# Side-chain swaps in a minibinder against a Nitrospirales CBS domain protein

The target was a CBS domain-containing protein from Nitrospirales.

Target sequence: MIVREIMTTDVRFVTGDMTIEDAVGMMRKAKVQTIPVVGPDGLFAGMFTVRMFLKKALPAYIRSGDLPDVRFAPDLPQFHETLNQMRTAAVSTVMDVNHPTVVAENSALECAALLINTKRRIRSVPVVNAANQLIGLVTGWDIIKNLYQ

Starting binder sequence: GVKMSEKSKEKFAELLLRLFLALVKAPQYEDYLDIFYEIIIYYLAGDPKEQKEMTKVLIDEIKEHMEETGETSEDQEKAIEVAKEALDFLESQ

Co-folded model of the target and the binder:
Amino acid sequence: MIVREIMTTDVRFVTGDMTIEDAVGMMRKAKVQTIPVVGPDGLFAGMFTVRMFLKKALPAYIRSGDLPDVRFAPDLPQFHETLNQMRTAAVSTVMDVNHPTVVAENSALECAALLINTKRRIRSVPVVNAANQLIGLVTGWDIIKNLYQ
Amino acid sequence: GVKMSEKSKEKFAELLLRLFLALVKAPQYEDYLDIFYEIIIYYLAGDPKEQKEMTKVLIDEIKEHMEETGETSEDQEKAIEVAKEALDFLESQ
């Protein structure tokens, strides 16, 4: 079973210059926590995820790395102001540029391995072609629904 | 639709941060964070109805985990306490 056989091809995406507020509006309507980002050249640029958004929005002592590994001290008035300021910021300022991708010829098992890796917390895997164009998306549901067919 | 006042948004953001801090300390926090991220989306989108609904889902998930494992941690209890406070706040708006 290869990625091409299971991937979603009608992929919703946002652009890097879109505001976070507008991108979240699209994510709410689509009921997703992650969304691919396409650059001004039409090529895959990264993933906008709530996790990366929070990593940028949280106080610096929390931004030292993985969210579960940080010590917490509330800086509550500053957090609200940070969220407000970020609403109008561009998606490109917070997106995950290092998010893994696959090609359509990869095995579905490679996508499964990425999705179950708890340290990376990947919810979906973008599918790109040799030109780095976004051609598909694989979620855990895409894998599961094709196991029992 | 109905929008929260700036002061109400500030209060709910405080509750969201307190909730996050409790959730990351709890066992099985990864499942709770998935639901919490939905709440964040609805906070940013200005959708208090979905914020309420997902907060209830979070409380239910924590309670189900406690029942399934037969264990209750102080961090799970704190997370439920803060989530209920957040839900009460949303319902008062």

None of these binders was made or assayed; all structures and binding effects are predictions.

## E14R and Y37I

Binder Glu14, in helix 1, lay against target Leu76, while Tyr37, in helix 2, contacted target Gln33, Val50, Arg51 and Leu54. The double mutant was predicted to bind far worse than the starting design, which remained the parent. No reliable bound arrangement emerged. Charge reversal at 14 or a β-branched side chain at 37 may have disturbed the fit, but their effects could not be separated.

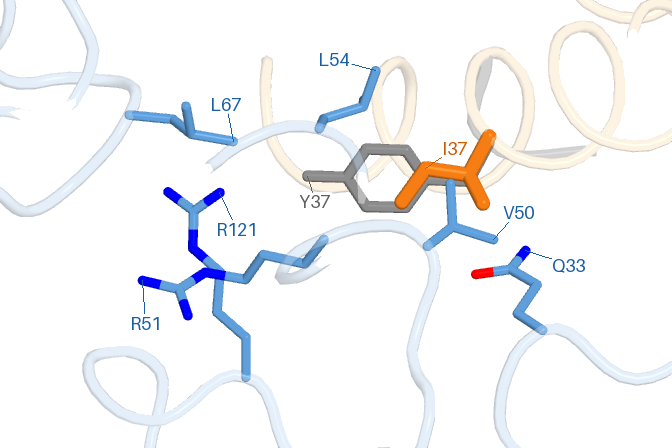
Y37I overlaid on the parent's pose near target Gln33, Val50, Arg51 and Leu54, with the old side chain gray, the new one orange and target residues blue. These views use one predicted model apiece and draw its polar contacts as dashes; the text goes by what most predictions agree on, which may be fewer bonds.

## L21I and V24K

In binder helix 1, Leu21 only grazed target Phe72, and Val24 had no consistent partner. Predicted affinity was higher, and this mutant became the parent. Ile21 nestled against target Ile62, Pro68 and Val70, and Lys24 against target Leu67. Binder Arg18 and Lys25 also gained hydrogen bonds to the target backbone. Together the swaps probably engaged this nonpolar loop region more fully, with lysine's long hydrocarbon stem supplying reach.

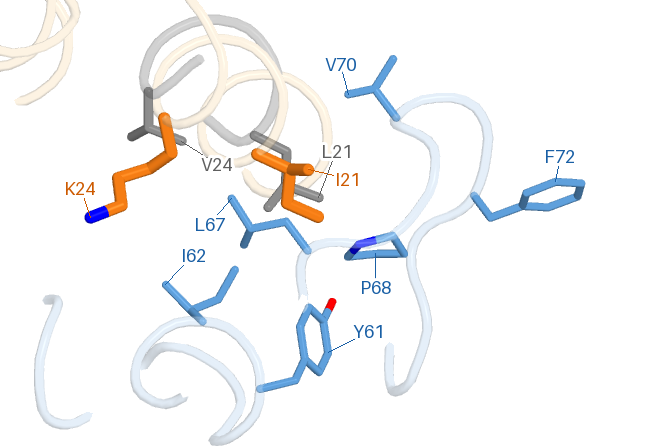
L21I and V24K with target Ile62, Leu67, Pro68, Val70 and Phe72.

## E6D and D47I

Binder Glu6, in helix 1, hydrogen-bonded to target His80 and Asn84, and the binder's loop residue Asp47 formed a salt bridge with target Arg28. The pair of swaps was predicted to be damaging and was dropped. The shorter Asp6 scarcely reached His80, while Ile47 touched Arg28 without pairing with its charge. Either loss of polar contact could have contributed.

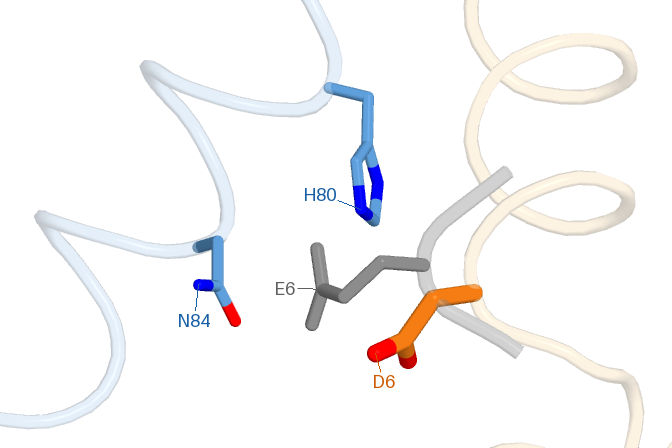
E6D with target His80 and Asn84.

## L17E and F36W

Leu17, in binder helix 1, rested on target Pro59, Ala73 and Phe79, and Phe36, in helix 2, on target Leu54. The mutant was predicted to bind much worse than the parent, and its placement on the target was uncertain. Burying a carboxylate among nonpolar groups was a plausible cause, although the bulkier tryptophan may also have interfered.

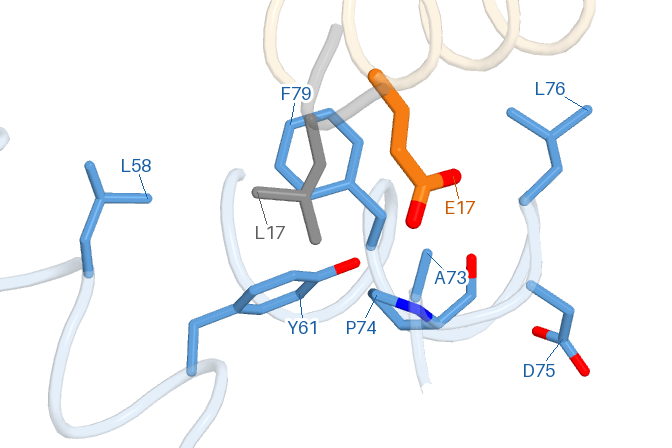
L17E with target Leu58, Ala73, Leu76 and Phe79.

## F20P and L44F

Binder Phe20, in helix 1, touched target Leu58 and Ile62. Leu44, in helix 2, met target Val24 and Phe53 and made a backbone hydrogen bond to target Arg87. Predicted affinity was far lower, so the parent stood. No dependable complex was obtained. Proline may have distorted helix 1 while removing an aromatic contact, and phenylalanine may have crowded the site at 44.

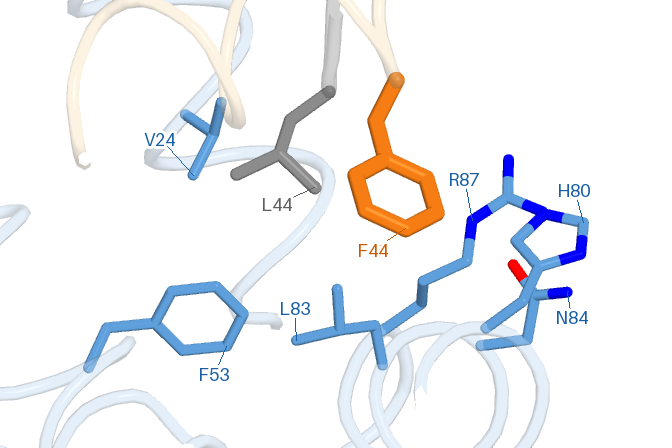
L44F with target Val24, Phe53, Leu83 and Arg87.

## G46D

Gly46, in the loop after binder helix 2, made no lasting contact with the target. The swap was predicted to be advantageous and joined L21I and V24K in the parent. Asp46 formed a salt bridge with target Arg87, suggesting that an acidic group suited this basic edge of the site.

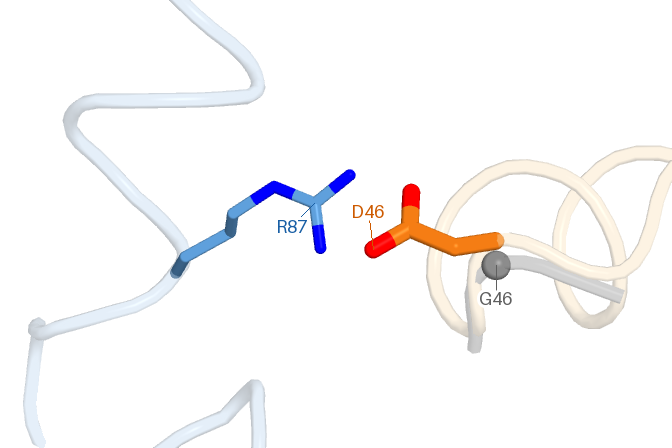
G46D with target Arg87.

## Y43Q

Tyr43, in binder helix 2, hydrogen-bonded to target His80 and leaned on target Leu83. This single swap was predicted to be severely damaging and was discarded. Gln43 made only a backbone hydrogen bond to target Arg87, and contacts with target Pro68 and Val70 were lost elsewhere. Glutamine apparently could not replace tyrosine's combination of a broad ring and a far-reaching hydroxyl.

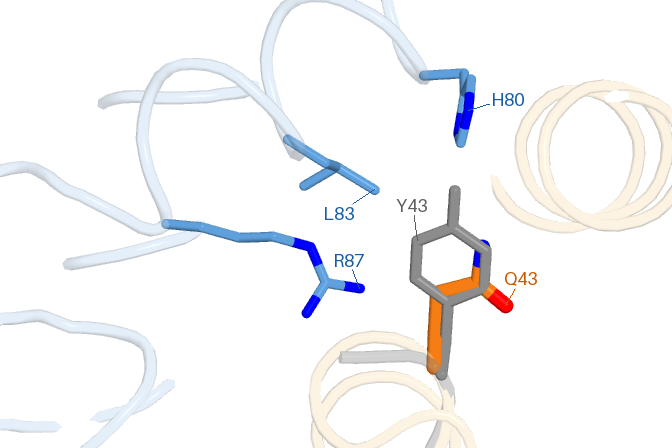
Y43Q with target His80, Leu83 and Arg87.

## Y37L

In the parent, Tyr37 still lay across target Gln33, Val50, Arg51 and Leu54. Leucine was predicted to be tolerated, though it was not carried forward. It touched the same residues, so neither the ring nor the hydroxyl seemed essential. The result for E14R with Y37I therefore more likely reflected Arg14, isoleucine's particular shape, or both.

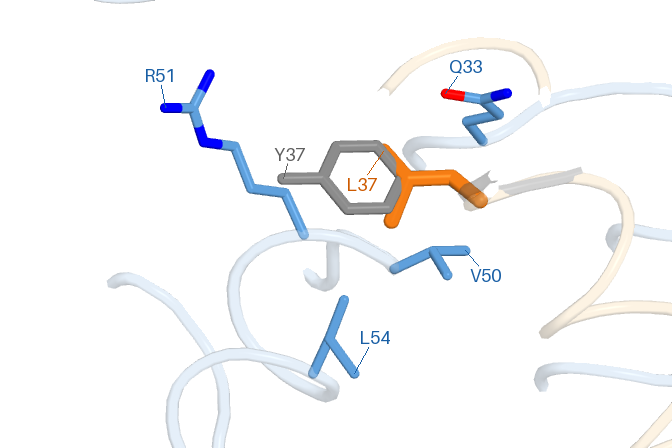
Y37L with target Gln33, Val50, Arg51 and Leu54.

## E6D and Y37R

This mutant shortened binder Glu6, then hydrogen-bonded to target His80, and replaced Tyr37 on the target patch around Val50 and Leu54. Predicted affinity was essentially unchanged, and the parent was kept. Asp6 again only brushed His80. Arg37 hydrogen-bonded to target Gln33 and lay along Val50, Arg51 and Leu54, perhaps offsetting repulsion from nearby target Arg123. The result hinted that D47I had been the costlier swap when paired with E6D, although neither was examined alone.

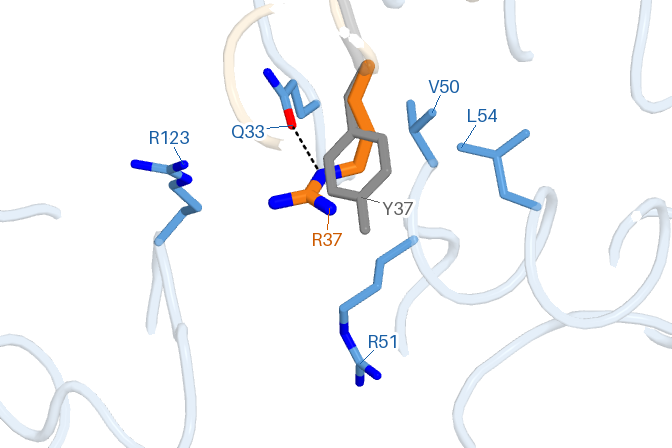
Y37R with target Gln33, Val50, Arg51, Leu54 and Arg123.

## K9S and R18M

Both binder residues sat in helix 1 and made only glancing contacts, Lys9 with target His80 and Arg18 with target Val70 and Ala73. The mutant was predicted to bind better and became the parent. Ser9 made a backbone hydrogen bond to His80, Met18 settled against target Leu76, and binder Ile21 and Lys24 picked up target Tyr61 and Ile62, respectively. Replacing two loosely engaged cations may have let the helix seat more closely, but neither swap could be credited alone.

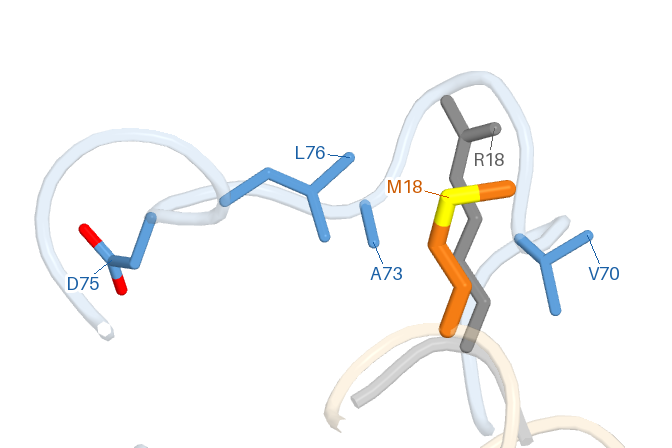
R18M with target Val70, Ala73, Asp75 and Leu76.

## F89L

Phe89, in binder helix 4, had no persistent target contact. The mutant was predicted to bind about as well as the parent and was not retained. Leu89 likewise stayed out of the interface, which probably explained the lack of effect.

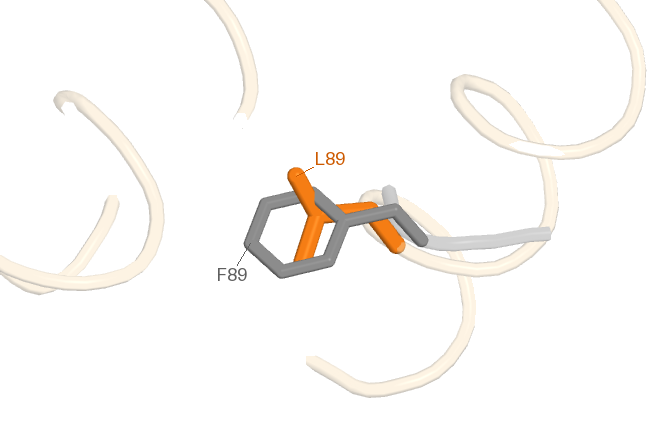
F89L, with no target residue near enough to be drawn.

## L17Y

Binder Leu17 now sat among target Pro59, Leu76 and Phe79. With tyrosine there, predicted affinity was much lower, and leucine stayed. Tyr17 touched target Leu58, Ile62, Asp75, Leu76 and Phe79, but binder Ile21 lost target Tyr61, and binder Lys24 lost target Ile62 and Leu67. The larger ring may have wedged the target loop away from helix 1, so that broader local contact came at its neighbors' expense.

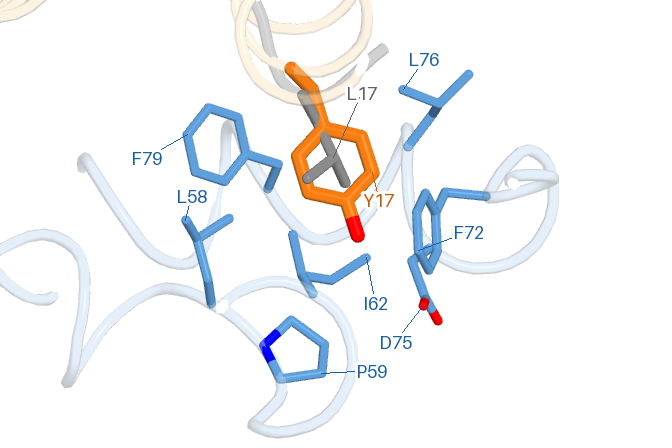
L17Y with target Leu58, Pro59, Ile62, Asp75, Leu76 and Phe79.

## K78E

Lys78, in binder helix 4, touched target Val70 and lay near the similarly charged target Arg71. The charge reversal was predicted to be neutral and was not adopted. Glu78 kept the Val70 contact and binder Glu85 paired with Arg71, but the new carboxylate approached target Asp69. One repulsion had seemingly been traded for another.

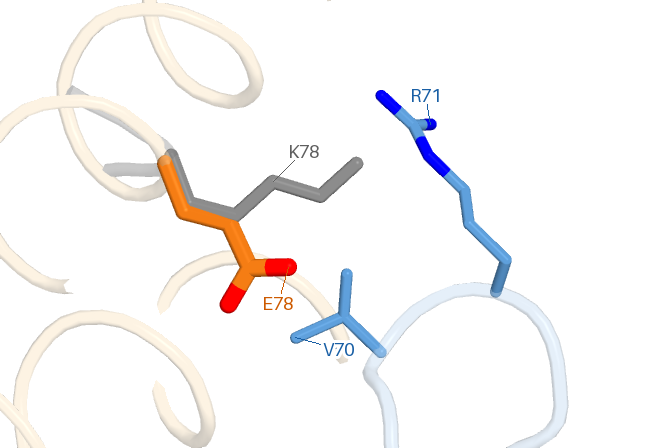
K78E with target Val70 and Arg71.

## E38D

Glu38, in binder helix 2, hydrogen-bonded to target Gln33. Shortening it was predicted to be tolerated, leaving the parent in place. Asp38 kept the hydrogen bond, so either length appeared sufficient.

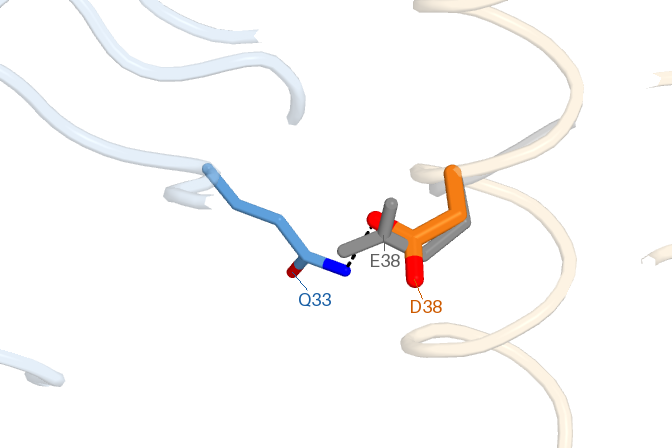
E38D with target Gln33.

## L33E and E38D

In binder helix 2, Leu33 rested against target Arg121, while Glu38 bonded to target Gln33. Swapping both left predicted affinity about level with the parent's, and neither change was kept. Asp38 again held Gln33, and Glu33 formed a salt bridge with Arg121. Binder Asp34 lost its own bridge to that arginine, however, so the ion pair probably just moved.

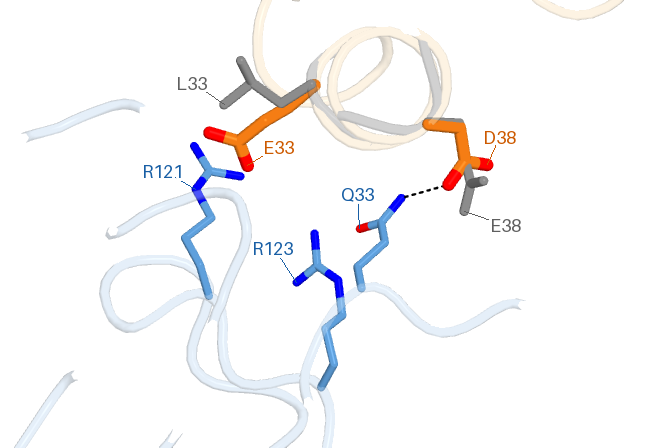
L33E and E38D with target Gln33, Arg121 and Arg123.

## The design with K9S, R18M, L21I, V24K and G46D

The best design carried these five swaps. It was predicted to bind far better than the starting binder, and its interface was modelled with confidence. The salt bridge from binder Asp46 to target Arg87 was not among its contacts, which left the explanation for G46D tentative.

Final binder sequence: GVKMSEKSSEKFAELLLMLFIALKKAPQYEDYLDIFYEIIIYYLADDPKEQKEMTKVLIDEIKEHMEETGETSEDQEKAIEVAKEALDFLESQ

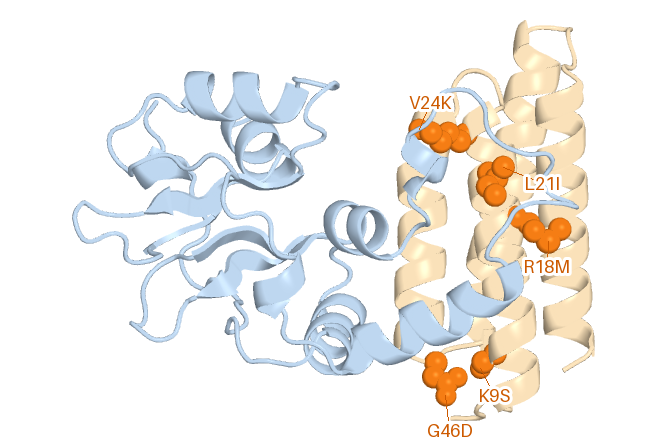
The final complex, with the target pale blue, the binder pale orange and the side chains that differ from the start as orange spheres.

## What the predictions favored

The predictions favored a nonpolar binder face spanning two helices. On helix 1, Leu17, Met18, Phe20 and Ile21 covered the target's hydrophobic residues from Leu58 to Phe79, with the long Lys24 and Lys25 reaching target Leu67. On helix 2, Phe36, Ile40, Ile41 and Leu44 covered target Val24, Val50, Phe53 and Leu54. Single swaps gave the clearest support for leucine over a bulkier ring at binder position 17 and tyrosine over glutamine at 43. Position 37 accepted tyrosine, leucine or, alongside E6D, arginine, all of which offer hydrocarbon surface without β-branching.

Around this core, the models favored acidic binder residues at 34, 46 and 47 near target arginines, a hydrogen-bonding acid of either length at 38, and a small serine at 9 together with methionine at 18. Rearranging charges at 33 or 78 brought no predicted gain. The swaps to avoid were L17Y and Y43Q and, with less certainty because they came in pairs, a charge at 17, proline at 20, larger rings at 36 or 44, arginine at 14, isoleucine at 37 and loss of the acid at 47.